Design review: a minibinder against a DUF4326 protein

The starting design is a 94-residue minibinder that lays two helices against the DUF4326 domain-containing protein of Alteripontixanthobacter maritimus. All structures and binding outcomes here are computer predictions, not measurements.

Target: MTDKQINTRPVRVQLSRKKGWRLPPNTASVARPHKWGNPFVLEWNERLRRFQVIRGGLVLHQCKDRFEAAHFAVSGFDNEIVGNLPVEELRGKNLACWCRLDQPCHADVLLELANPTPSIKAHGGAL

Starting design: QHRSRERKMRRKAFLKRSLESFEETAKELVEELARKREEEEEEEEDEEEDEEEKEEKKKKNKEDIKDIERQIKMLIILYARYKQQYKEVAKELQ

Co-folded model of the target and the binder:
Amino acid sequence: MTDKQINTRPVRVQLSRKKGWRLPPNTASVARPHKWGNPFVLEWNERLRRFQVIRGGLVLHQCKDRFEAAHFAVSGFDNEIVGNLPVEELRGKNLACWCRLDQPCHADVLLELANPTPSIKAHGGAL
Amino acid sequence: QHRSRERKMRRKAFLKRSLESFEETAKELVEELARKREEEEEEEEDEEEDEEEKEEKKKKNKEDIKDIERQIKMLIILYARYKQQYKEVAKELQ
């Protein structure tokens, strides 16, 4: 009960379809089809037995498992998408997506960019 | 400043791995395209299939060929763009 006294940093939240589940207060969904969604999608290809990272109908990566594919999808989001989004609108809000919390998610990129750490240079490199 | 440099380092690594992935994907697409074009020639010579099955198979194969060609063209463009981005971020990190 003590972490509220220092303005707890926003976190990822996992969306749920369970009966009775609701989005927590001060939380925004960043899942598709919202403008915040990650257009890099993951697909299992049965013939190749690979997870593919796809955007615009183009297979960009073929990966051994879902974790690796998710990592590339998030990296693609960071490289191609997030720079064009008004991420300041998300400042101070928890961000929800379907991704398991132990998996890479574009919400991590949005949280980092929306909630920048204050500059340390103004304090003469105190740390 | 530390976070900016670390983010650039991650981006540089992502771009390098992406270029490698694009090269592999392009190679696979070219091989698949060659196979589909051979299938197109075989379909014209197969006398044992009925005409309706021939027509549907031919249409599907032509659609596949066009999609593969589109993907190769897009990949070439993307490769060139990522290569330029890689050079730029590498200079920023010098």
């Amino acid at each position: 009960m003590t972490d509220k006294q220092i303005n707890t940093r926003p976190v990822r939240v996992q969306l749920s379809r369970k009966k009775g589940w609701r989005l927590p207060p001060n939380t925004a969904s960043v899942a598709r089809p919202h403008k915040w969604g990650n257009p890099f999608v993951l697909e299992w290809n049965e013939r190749l037995r690979r997870f593919q990272v796809i955007r615009g109908g183009l297979v960009l990566h073929q990966c051994k498992d879902r974790f690796e594919a998710a990592h590339f999808a998030v990296s693609g989001f960071d490289n191609e998408i997030v720079g064009n989004l008004p991420v300041e609108e998300l400042r101070g809000k928890n961000l929800a997506c379907w991704c398991r919390l132990d998996q890479p998610c574009h919400a991590d990129v949005l949280l980092e960019l929306a909630n920048p750490t204050p500059s340390i240079k103004a304090h003469g490199g105190a740390l | 400043q530390h976070r900016s440099r670390e983010r650039k380092m991650r981006r540089k690594a992502f771009l390098k791995r992406s270029l490698e992935s694009f090269e592999e994907t392009a190679k696979e697409l070219v091989e698949e395209l060659a196979r589909k074009r051979e299938e197109e020639e075989e379909e014209e010579e197969d006398e044992e299939e009925d005409e309706e099955e021939k027509e549907e198979k031919k249409k599907k194969n032509k659609e596949d060929i066009k999609d593969i060609e589109r993907q190769i063209k897009m990949l070439i463009i993307l490769y060139a763009r990522y290569k330029q981005q890689y050079k730029e971020v590498a200079k920023e990190l010098q």

On the binder's first helix, R7 and R10 pair with target D78 and E112, and F14 rests on the target helix bearing F72, S75, G76 and N79. Further along, S21, F22 and E28 meet a target strand at H61, L60 and Q62. The second helix covers target L58 with Q71, M74 and L75, and reaches target E80 with R81 and Y82. Each variant is made from, and compared with, the best design so far, the incumbent.

1. With L15A and E28D in the first helix, predicted affinity is lower. L15 only grazes target N79, so alanine gives up little direct contact. The shorter D28 loses the glutamate's hydrogen bond to target Q62, which suggests that reach matters here, though the replacements are not tested separately.

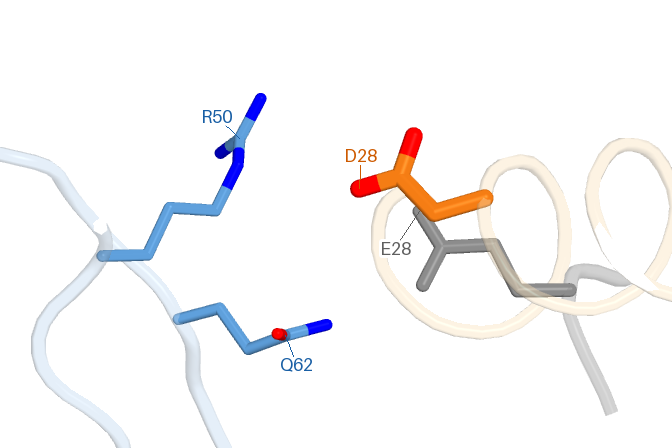
E28D beside target R50 and Q62, with the old side chain gray, the new one orange and target residues blue. Dashes in these pictures mark polar contacts in a single prediction; the text counts only contacts that most of the models share.

2. F14T and Q71Y together send computed binding sharply down. T14 hydrogen-bonds to target S75 but gives up the ring's broad packing across the target helix. Y71 keeps contact with target L58 and adds packing and a backbone hydrogen bond at V59. The lost ring is a plausible cause, although bulk at 71 may also cost.

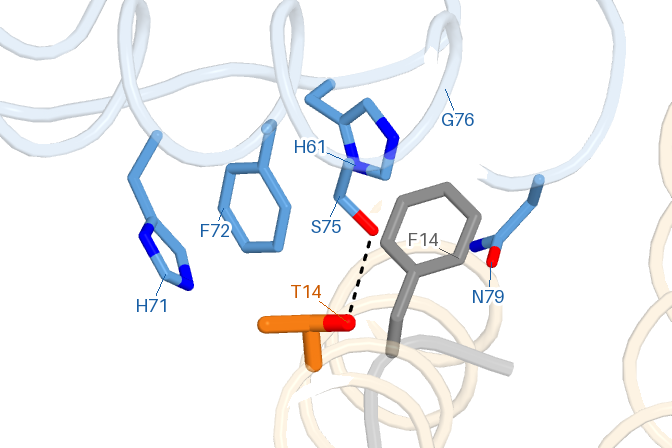
F14T among target F72, S75, G76 and N79.

3. L29F, in the first helix, is expected to give a stronger binder. Leucine has no lasting contact, whereas the larger phenylalanine reaches target V59, probably burying its hydrophobic surface. Binder Q71 also settles against V59 and hydrogen-bonds to its backbone, and F22 gains target H61. This variant becomes the incumbent.

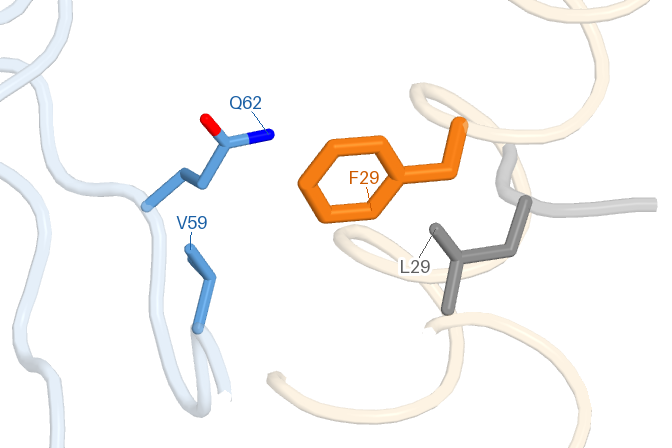
L29F near target V59 and Q62.

4. For S21Y with L75V, predicted affinity is much lower. The model cannot place the binder reliably, so there are no new contacts to read. In the incumbent, S21 lies against target H61 and hydrogen-bonds to it, while L75 only skims target V59 and L60. A tyrosine may not fit the serine's space.

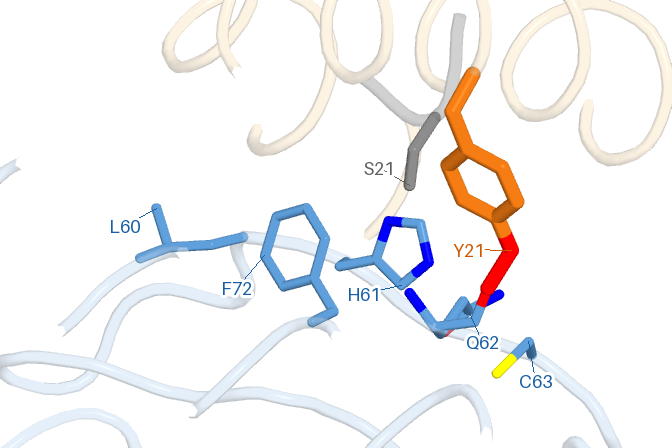
S21Y with target L60, H61, Q62 and F72.

5. T25S leaves computed binding essentially unchanged. Threonine lightly brushes the target strand from V59 to Q62, and serine hydrogen-bonds to the Q62 backbone. Binder F14 meanwhile loses target F72, so gain and loss may cancel. The incumbent keeps T25.

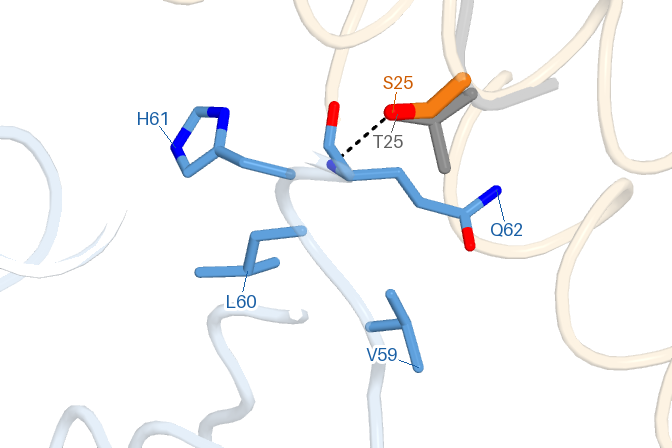
T25S along the target strand from V59 to Q62.

6. Q71M, in the second helix, is expected to make a weaker binder. Methionine still lies on target L58 and V59, but lacks the amide that hydrogen-bonds to the V59 backbone. Binder Y82 also stops packing against target E80. This lone replacement suggests that the strand's edge wants a polar partner as well as cover.

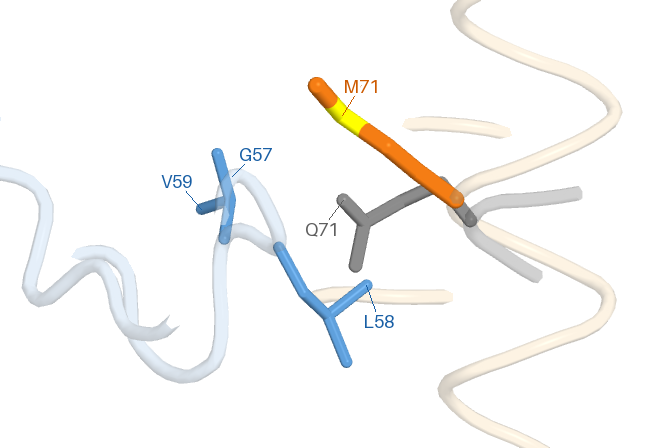
Q71M beside target G57, L58 and V59.

7. Computed binding goes down with R7M and T25Y. M7 trades a salt bridge to target D78 for packing on E112, keeping L113. Y25 spreads over target L60, H61 and Q62 and bonds to the Q62 backbone, but its binder neighbours S21, F22 and F29 lose packing on that strand. Crowding, the lost salt bridge or both could be responsible.

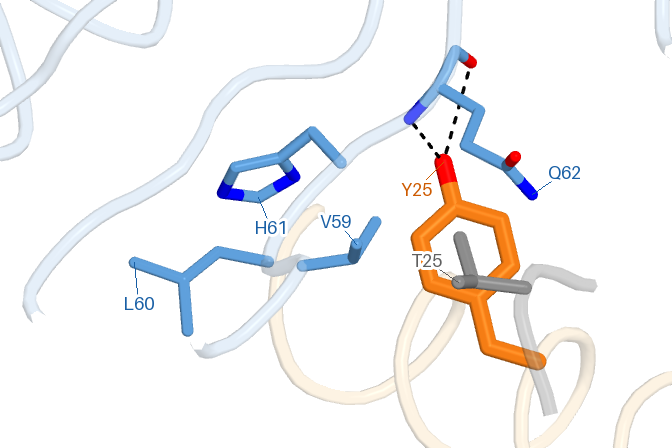
T25Y against target V59, L60, H61 and Q62.

8. E28V with Q71R is expected to be a far weaker binder. V28 touches target L48 but forfeits the glutamate's salt bridge to R50 and hydrogen bond to Q62. The long R71 only brushes target G57 and L58, losing the hold on V59. Both helices thus give up polar anchors, which probably explains the size of the drop.

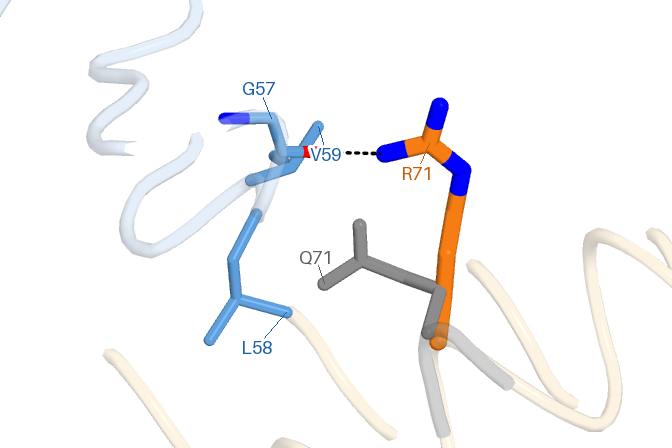
Q71R near target G57, L58 and V59.

9. With F14Y and L75G, predicted affinity is higher. Y14 keeps a ring on target S75, G76 and N79, lets go of F72, and adds packing and a hydrogen bond at E80, a carboxylate well suited to its hydroxyl. G75 gives up only slight contact, and binder E32 now meets target R47 and L48. The tyrosine is the likelier contributor, but both replacements enter the incumbent together.

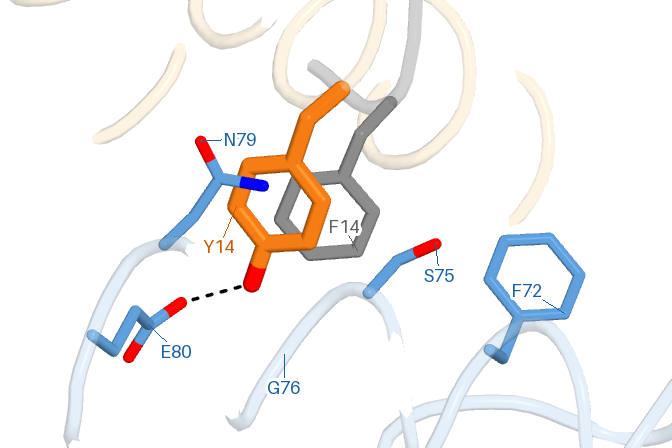
F14Y with target F72, S75, G76, N79 and E80.

10. R7Q and R17L bring computed binding down. The neutral Q7 loses the arginine's salt bridge and backbone hydrogen bond to target D78, and binder Y14 loses target E80. L17 packs on target F72 and binder R3 takes over D78, but these gains apparently do not compensate.

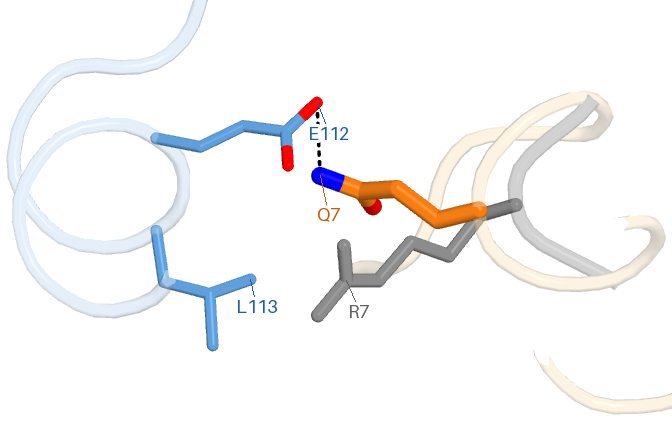
R7Q near target E112 and L113, with the old binder laid onto the new pose.

11. After R3N and R17N, predicted affinity is about the same. R3, in the binder's opening loop, only grazes target S119, and N3 makes no lasting contact. Position 17 stays at the fringe of target F72. Neither arginine seems to contribute much, and the incumbent stands.

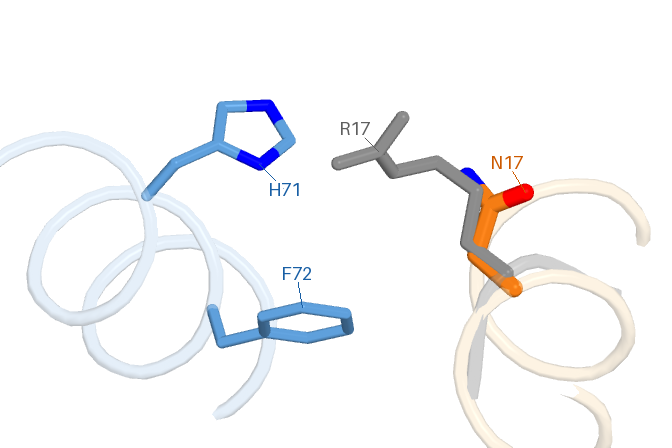
R17N near target H71 and F72.

12. R11Y and Q71N make computed binding go up. Y11 packs against target N79, which the arginine hardly reaches. The shorter amide of N71 drops a backbone hydrogen bond to target G57 but keeps the one to V59, along with packing on L58 and V59. Binder T25 also closes on target Q62. The gain cannot be assigned to either replacement, and both join the incumbent.

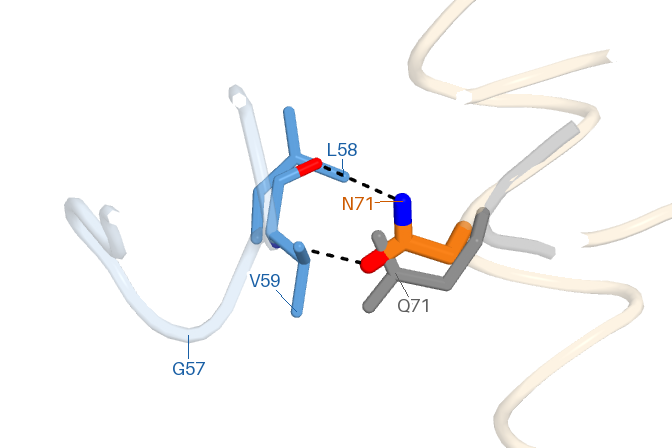
Q71N beside target G57, L58 and V59.

13. N71W alone is expected to give a much weaker binder. Tryptophan lies on target V59 and Q62, abandoning L58 and the backbone hydrogen bond. The binder shifts, and its S21 and F22 come off target H61. The indole seems too large to fit without moving the helices.

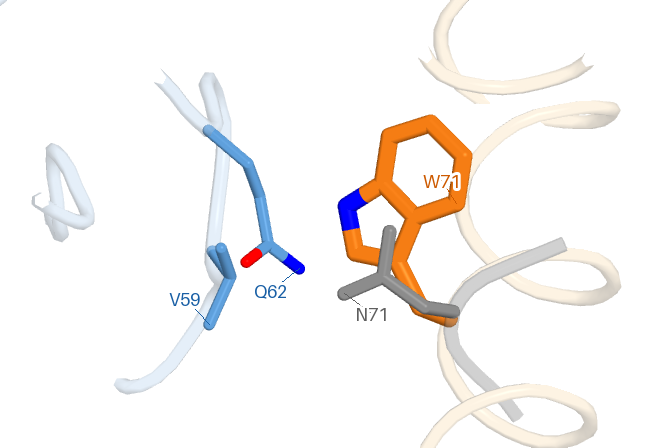
N71W near target V59 and Q62, with the old binder laid onto the new pose.

14. Predicted affinity is lower for F29R with E39R. R29 hydrogen-bonds to target Q62 but no longer covers V59. R39 replaces a salt bridge to target R47 with a like charge that makes no stable contact, and binder E32 and K36 stop packing on R47. Either loss could account for the decline.

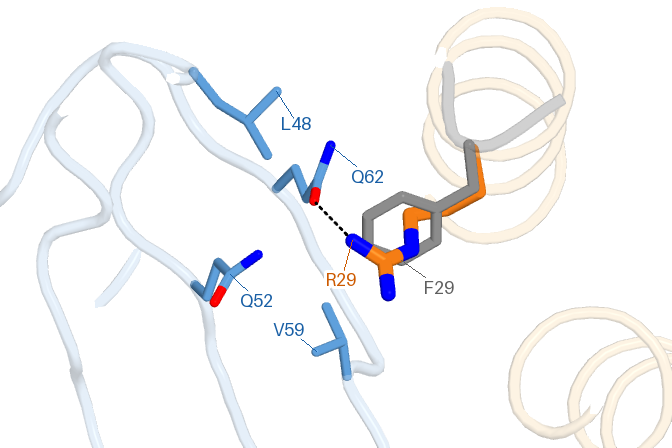
F29R among target L48, Q52, V59 and Q62.

15. With E28Y and E39D, computed binding goes down steeply. Y28 exchanges target R50 and Q62 for packing on R47 and L48 and a hydrogen bond to N45. D39 keeps its charge but seems too short to reach R47. The lost salt bridges probably matter, as may loosened contacts at binder S21, F22 and T25.

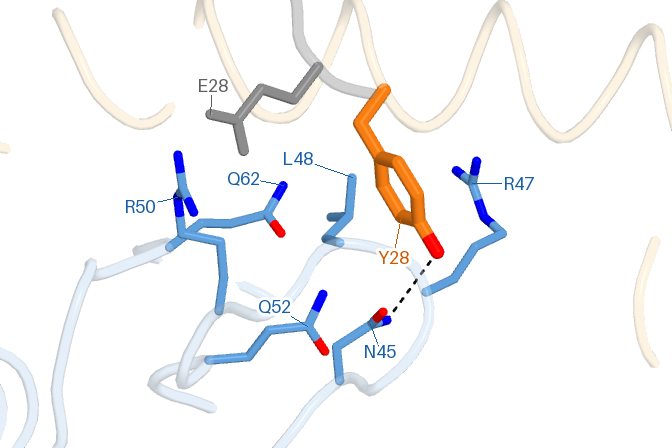
E28Y with target N45, R47, L48, R50 and Q62.

16. F29D with M74W is expected to be a weaker binder. D29 gains a salt bridge to target R50 but uncovers V59 and Q62. W74 stays on target L58 and hydrogen-bonds to the V59 backbone. The pose moves, however, parting binder S21 from target H61 and binder Y14 from target E80. The new bonds apparently do not repay the lost fit.

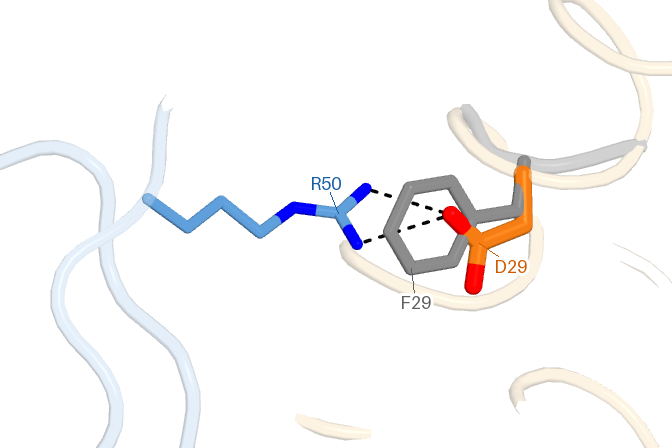
F29D beside target R50, with the old binder laid onto the new pose.

17. For Y11H with S21W, predicted affinity is far lower. H11 hardly reaches target N79. W21 still contacts target H61 and F72 but loses the serine's hydrogen bond, while binder F22 and T25 lose H61 and Q62. As with tyrosine earlier, bulk at 21 may pry the helix from the strand, though neither replacement is tested alone.

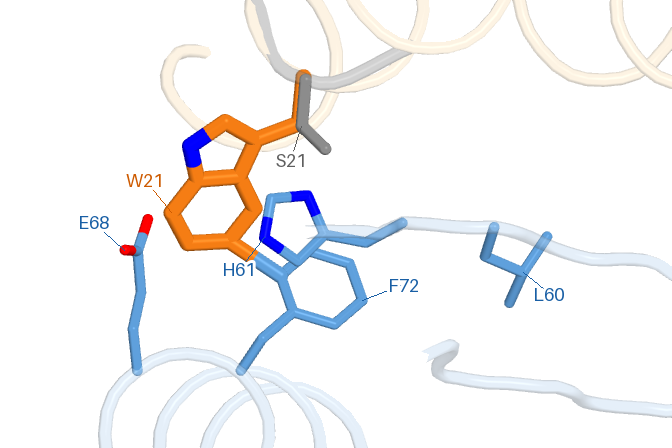
S21W among target L60, H61, E68 and F72.

The best design is variant 12, which carries R11Y, F14Y, L29F, Q71N and L75G. Its predicted affinity is much higher than that of the starting design, and its interface is modelled with confidence.

Final design: QHRSRERKMRYKAYLKRSLESFEETAKEFVEELARKREEEEEEEEDEEEDEEEKEEKKKKNKEDIKDIERNIKMGIILYARYKQQYKEVAKELQ

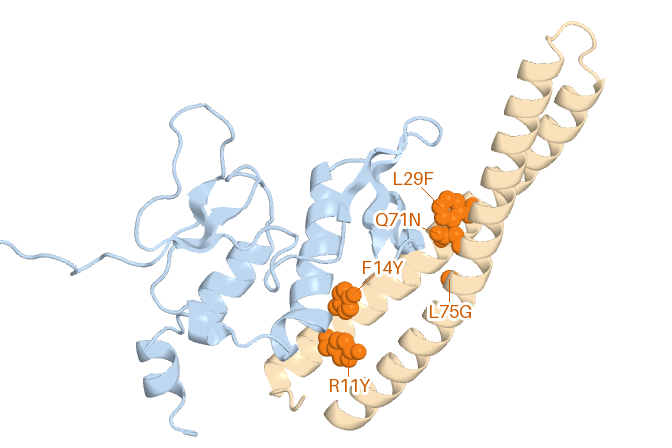
The whole final complex, with the target pale blue, the binder pale orange and the changed side chains as orange spheres.

The predictions favor a close fit along the target strand from L58 to Q62. That means a small polar residue at binder 21 for target H61, serine or threonine at 25, phenylalanines at 22 and 29, methionine at 74, and an amide at 71 that hydrogen-bonds to the V59 backbone. Positions 29 and 71 have the clearest evidence, from single replacements.

On the target helix, the predictions favor tyrosines at binder 11 and 14, against N79 and E80. Complementary charges flank the site: binder R7 for target D78, and glutamates at 28 and 39 for target R50 and R47. These preferences rest on paired replacements and are less certain. Binder positions 3 and 17 tolerate asparagine, and 75 needs no side chain.

The changes to avoid are large rings at 21 or 71, a charge at 29, loss of the ring at 14, and shortening or removing the glutamates. Extra contacts at one residue are not favored when its neighbours lose their hold on the strand.